# Reading the interface of a minibinder against HypC

The starting design is an 89-residue helical minibinder whose second, third and fourth helices rest on the bacterial hydrogenase assembly protein HypC.

Target: MCVAIPAKVIELYEGESLVDFGKIKKRINTFFIEDIKVGDYVLVHAGCAMEKISEEYAKETLEIFKMICKEF

Starting design: SAEDAEQARVLGELRRALARVHAAPPDDRAASQAAIDANGRYLAFVPRLRSRKRRLRLVKVFISLLRDNPAGQKAFKDLIAYPIGEPPQ

Predicted complex (target, then binder):
Amino acid sequence: MCVAIPAKVIELYEGESLVDFGKIKKRINTFFIEDIKVGDYVLVHAGCAMEKISEEYAKETLEIFKMICKEF
Amino acid sequence: SAEDAEQARVLGELRRALARVHAAPPDDRAASQAAIDANGRYLAFVPRLRSRKRRLRLVKVFISLLRDNPAGQKAFKDLIAYPIGEPPQ
């Protein structure tokens, strides 16, 4: 229903994390992510981290979203 | 392939949602939401594709579909402005 956006985990709390989307930082639900650590990359959808992803794919995906944003 | 067929189906949904929101008045929330949702489903393929070439091709198609559709562009901006579940007020 909504798009999943990559973000980097920069702080950890109980059941939540502060993540960095590049332009903004937001505290989101990371309850479903096992063994989450600072520096991990996650896909975020509707305020919830859905899964861990590799740094390579996260950076490439974020670069692509930024490219689209520059076009409009 | 099965992946190509799914992409074609989602692309078709996107084309229809973009045409709908383009023709709709600016305050048509259903058309706007449908465009937001379709943009999201199409762009959800980006992190799923392993090939840089396929990702860039998908993005180029997306950009071309939105280029002359200001309502579609707004739906994309609304989609990414609050990606964590809080749409703008």

Binder helices 2 and 3 lie along the target's C-terminal helix, meeting Thr61, Ile64, Phe65 and Ile68, while binder Arg55 forms a salt bridge with target Glu60. Helix 4 runs from the target's terminal Phe72 toward its Val3, Ile5 and Phe21.

All structures and changes in binding described here are predictions, not measurements. Each candidate is compared with the parent, the best design so far.

## G40K + I84F

This candidate scores below the parent. In the parent, binder Gly40 grazes target Cys2 and Val3, and binder Ile84 grazes target Phe21. Both replacements add bulk and may crowd the interface, but the candidate cannot be placed reliably enough to tell.

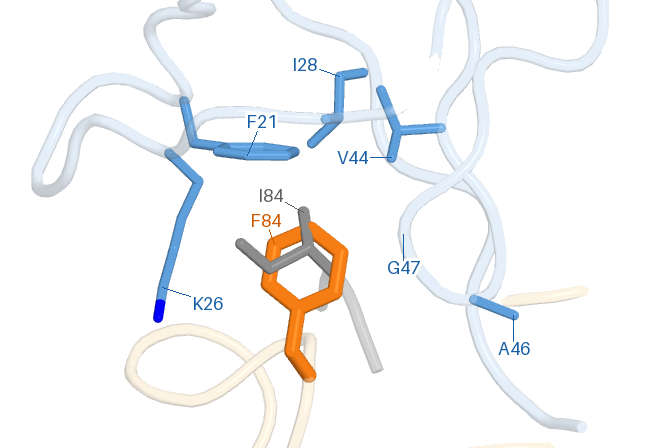
I84F near target Phe21, Lys26 and Ile28, with the old side chain gray, the new one orange and target residues blue. Here and below, any dashes link polar atoms that lie close in one sampled model; only those that persist from model to model count as bonds in the text.

## L56I + K77H

The pair also falls below the parent. Binder Leu56 ordinarily rests against target Met67, while binder Lys77 lies against target Phe72 and hydrogen-bonds to its backbone. Isoleucine branches earlier and histidine has less reach, but with no dependable pose, neither explanation can be checked.

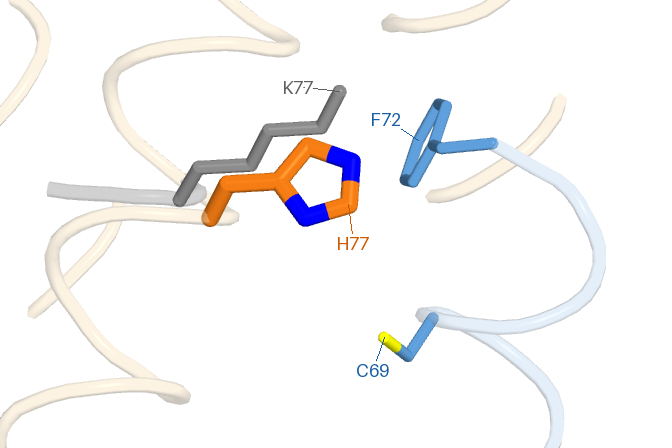
K77H beside target Cys69 and Phe72.

## P47L + A71K

This candidate scores above the parent and replaces it. In helix 2, binder Pro47 touched target Leu43 and Thr61. Leu47 instead meets target Thr61, Ile64 and Phe65, with a backbone hydrogen bond to Tyr57. Leucine plausibly suits both this hydrophobic patch and its own helix better. Binder position 71 makes no lasting contact either way, though neither edit is tested alone.

The pose also shifts. Binder Arg67 gains a salt bridge with target Glu71, and binder Ile80 trades target Cys69 for Phe65, which binder Leu43 leaves.

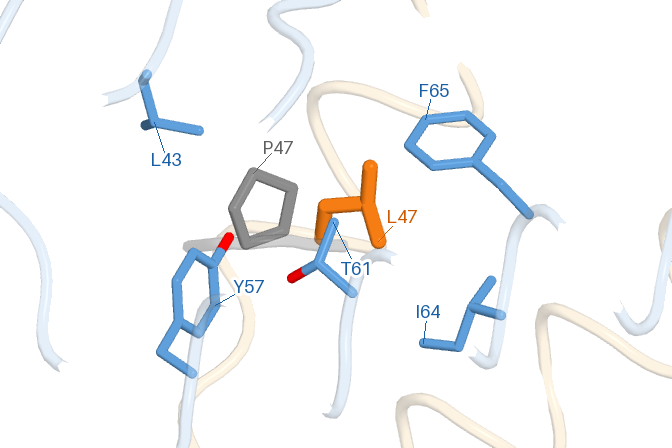
P47L among target Leu43, Tyr57, Thr61, Ile64 and Phe65.

## K77R + E86G

The score is level with the parent's, so neither edit is kept. Binder Arg77 only brushes target Phe72, losing lysine's hydrogen bond. Binder Gly86 gives up glutamate's contact with target Ile24 and its salt bridge to Lys26. These peripheral interactions appear dispensable.

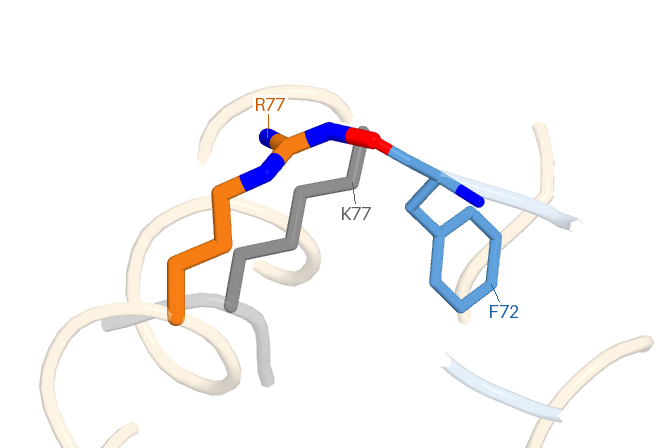
K77R beside target Phe72.

## L47D + R52M

This pair scores far below the parent. It yields no trustworthy pose, but the parent suggests reasons. Binder Asp47 would put a charge against target Ile64 and Phe65, and binder Met52 cannot keep arginine's salt bridge with target Glu60. Either could be costly.

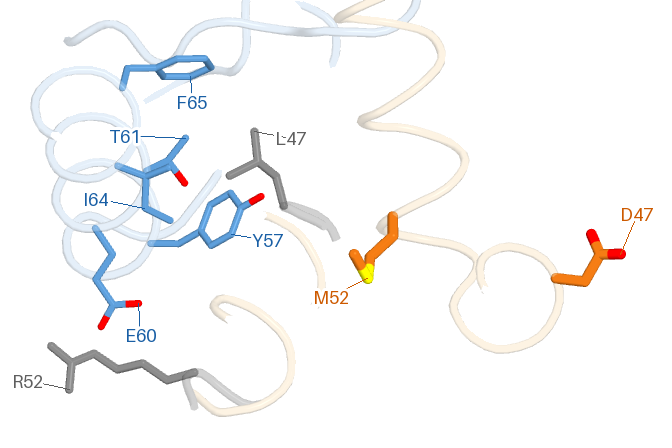
L47D + R52M laid onto the parent's pose, with target Tyr57, Glu60, Thr61, Ile64 and Phe65.

## A2P + K77R

The candidate ties with the parent, which stays. Binder position 2, in helix 1, has no persistent target contact as alanine or proline. Binder Arg77 again barely reaches target Phe72, reinforcing the inference that lysine's hydrogen bond adds little.

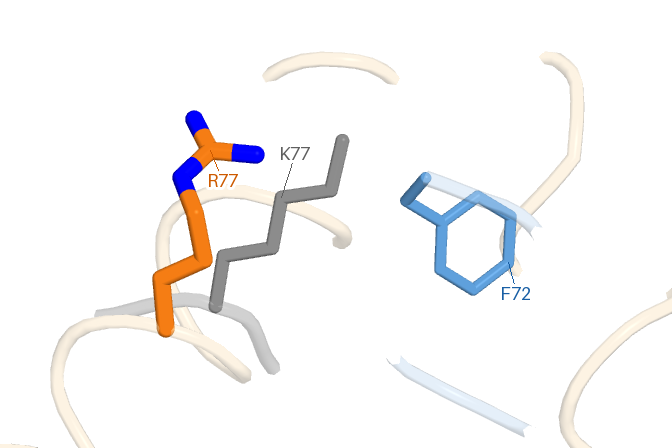
K77R next to target Phe72.

## R41S + K77W

Again the score hardly moves, and the parent stands. Binder Ser41 skims target Met1, where arginine made no stable contact. Binder Trp77 leaves target Phe72 for Cys69. Target Phe72 also loses binder Ile63 but gains Phe76, so the changes may offset one another.

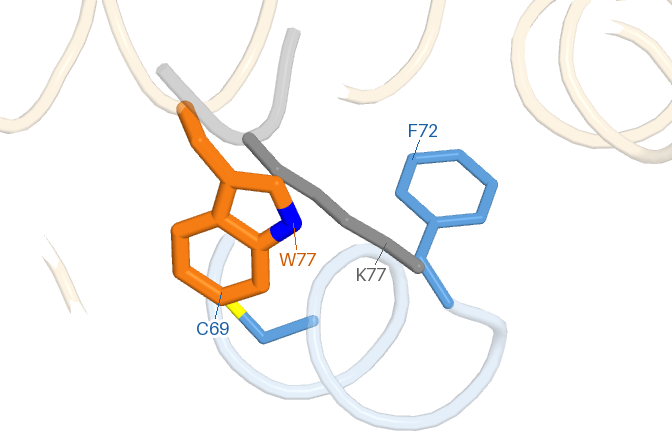
K77W with target Cys69 and Phe72.

## L43M + E86V

These edits score below the parent. Binder Met43 sits more fully against target Ile68 than leucine did, while binder Val86 abandons target Ile24 and Lys26 and just reaches Cys69. Since E86G was tolerated, the lost salt bridge is an unlikely sole cause. The losses nearby may matter more: binder Leu47 leaves target Ile64, and binder Ile84 leaves target Ile24.

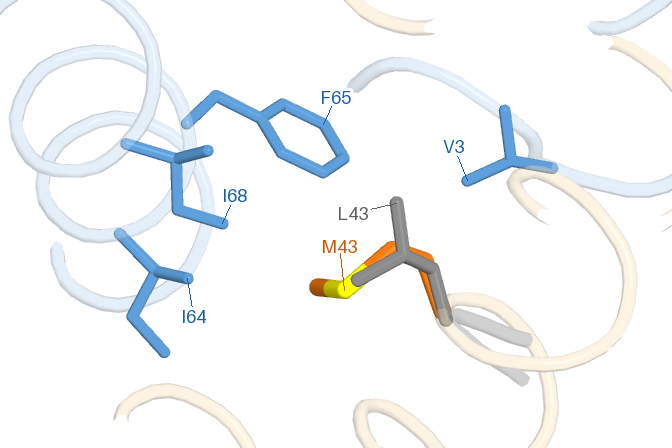
L43M near target Val3, Ile64, Phe65 and Ile68.

## R52E + R67T

The result lies far below the parent. Binder Arg52 and Arg67 pair with target Glu60 and Glu71, respectively, in the parent. Glu52 would face a like charge, and Thr67 is short and neutral. No convincing pose emerges, but lost charge complementarity is a reasonable inference, consistent with the candidate containing R52M.

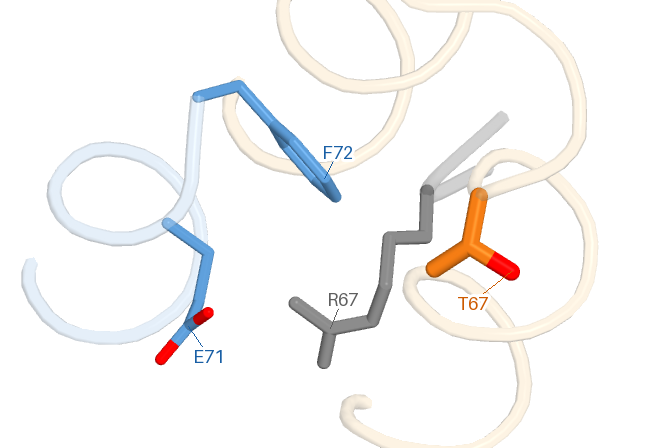
R67T laid onto the parent's pose, near target Glu71 and Phe72.

## F76I + L79K

This candidate, too, scores far below the parent. Binder Phe76 normally covers target Phe65, Ile68 and Cys69, and binder Leu79 meets target Val3. The candidate's placement is uncertain, but shrinking the ring to isoleucine and bringing charge to a nonpolar contact could both undermine helix 4's packing.

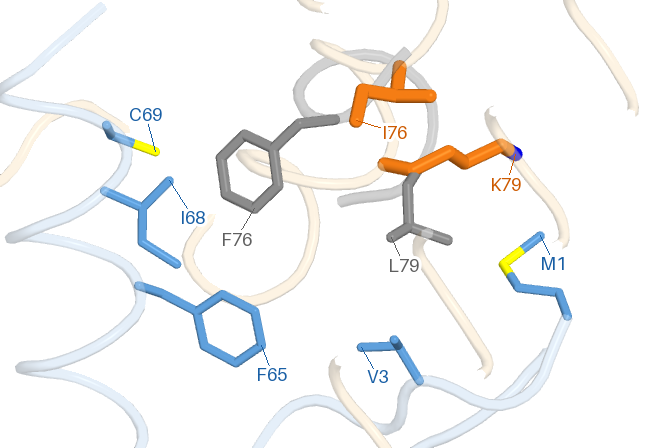
F76I + L79K laid onto the parent's pose, with target Met1, Val3, Phe65, Ile68 and Cys69.

## I63V + K77E

Together these score below the parent. Binder Val63 keeps target Ile68 and Glu71 but loses isoleucine's reach to Met67 and Phe72. Binder Glu77 disengages from the target. Arginine and tryptophan were tolerated at 77, so the cost may come from reduced packing at 63, or from an acid near the target's negatively charged end.

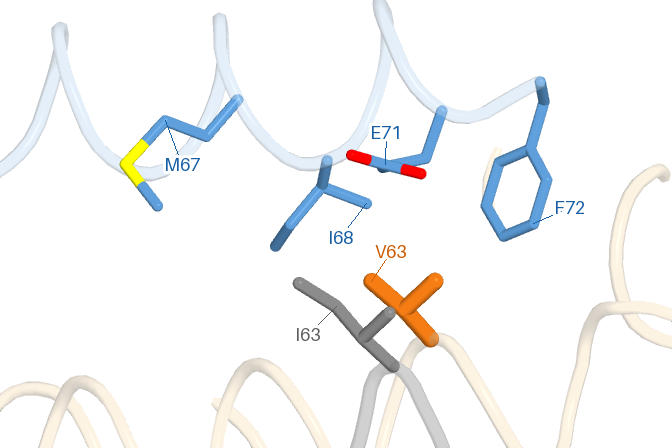
I63V among target Met67, Ile68, Glu71 and Phe72.

## Q7E + P83V

This candidate scores far above the parent and takes its place. Binder position 7 stays clear of the target before and after. At the end of helix 4, binder Pro83 touched target Ile5; Val83 meets both Ala4 and Ile5 and forms backbone-to-backbone hydrogen bonds with target Ala46 and Gly47.

Valine has the backbone NH that proline lacks, which may permit this pairing. Binder Ala44 also gains target Val3, and binder Tyr82 gains target Ala46. P83V is the likelier contributor, although it is not isolated.

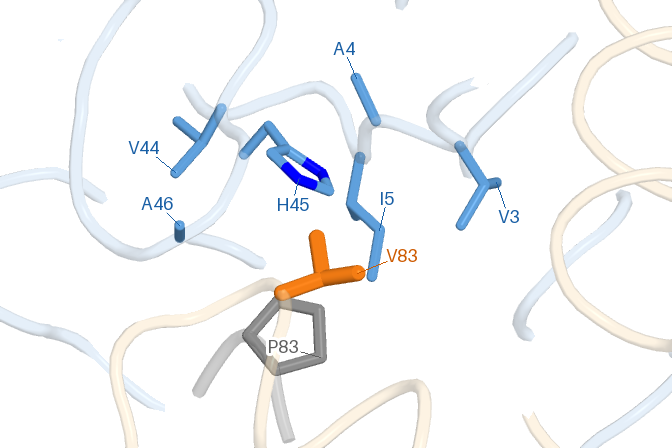
P83V beside target Val3, Ala4, Ile5, Val44, His45 and Ala46.

## R41F + F62W

The score drops far below the parent's. Binder Phe41 loses the contact with target Met1 that arginine makes in this parent. Binder Trp62 still meets target Ile68, but binder Leu47, Ile63 and Leu79 lose target Ile64, Met67 and Val3, respectively. Although binder Val83 picks up that valine, the larger ring may be prying the surfaces apart.

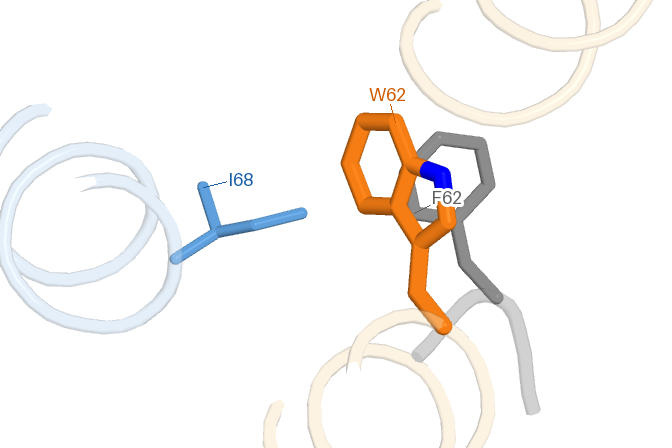
F62W against target Ile68.

## L56F + L66V

This pair scores about even with the parent and is not carried forward. Binder Phe56 adds target Ile64 to leucine's contact with Met67. Binder Val66 still touches target Phe72, which exchanges binder Lys77 for Phe76. Both sites seem to accept these hydrophobic swaps without net benefit.

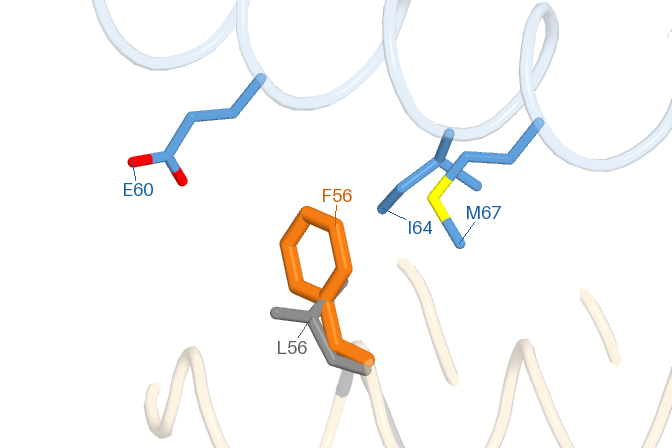
L56F near target Glu60, Ile64 and Met67.

## V59T + I63R

The candidate comes in below the parent. Binder Thr59 retains valine's contacts with target Ile64 and Ile68 and adds Met67. Binder Arg63 keeps target Met67 and Ile68 and forms a salt bridge with Glu71. The contacts alone do not explain the decline; burying polar groups against this hydrophobic face may cost more than the bridge returns.

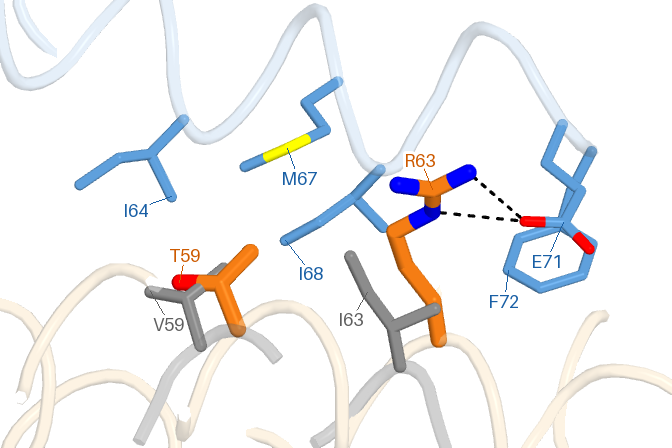
V59T + I63R with target Ile64, Met67, Ile68, Glu71 and Phe72.

## R48V + I80V

Nothing much separates this score from the parent's, and the parent is retained. Binder Val48 lightly touches target Tyr57, where arginine had no regular partner. Binder Val80 keeps target Ile5 but loses isoleucine's contact with Phe65, apparently at little cost.

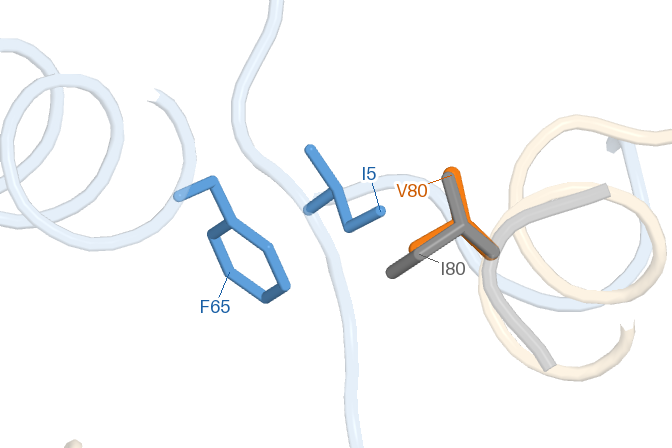
I80V beside target Ile5 and Phe65.

## What HypC wants from a binder

The best design carries Q7E + P47L + A71K + P83V. It scores far above the start, and its interface is predicted with confidence.

Final design: SAEDAEEARVLGELRRALARVHAAPPDDRAASQAAIDANGRYLAFVLRLRSRKRRLRLVKVFISLLRDNPKGQKAFKDLIAYVIGEPPQ

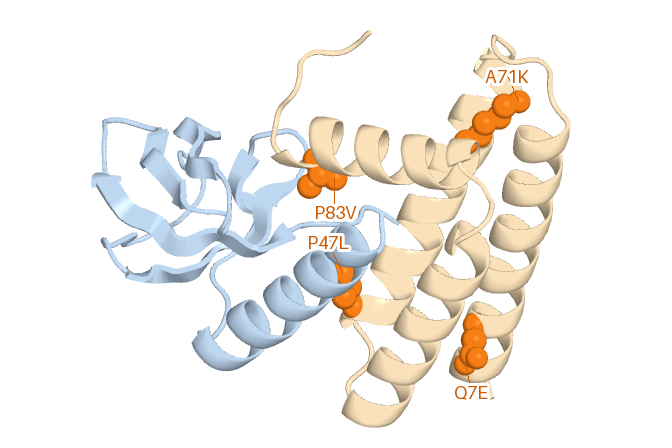
The whole final complex, with the target pale blue, the binder pale orange and side chains that differ from the start as orange spheres.

The predictions favor close hydrophobic packing on the target's C-terminal helix, supplied by binder Leu47, Val59, Phe62, Ile63 and Phe76 around target Ile64, Phe65 and Ile68. Across the site, they favor binder Leu79 on target Val3, and at binder position 83 a small hydrophobic residue whose backbone can pair with target Ala46 and Gly47.

Positive charge appears useful beside the target's acidic residues. Binder Arg55 and Arg67 pair with target Glu60 and Glu71 in the final model, and both candidates replacing binder Arg52 score far below their parent. Binder positions 66, 77 and 80 allow some variation.

The predictions argue against polar or charged side chains at binder positions 47, 59, 63 and 79, extra bulk at 62, and smaller side chains at 63 or 76. Because every candidate pairs its edits, these preferences for individual positions remain inferences.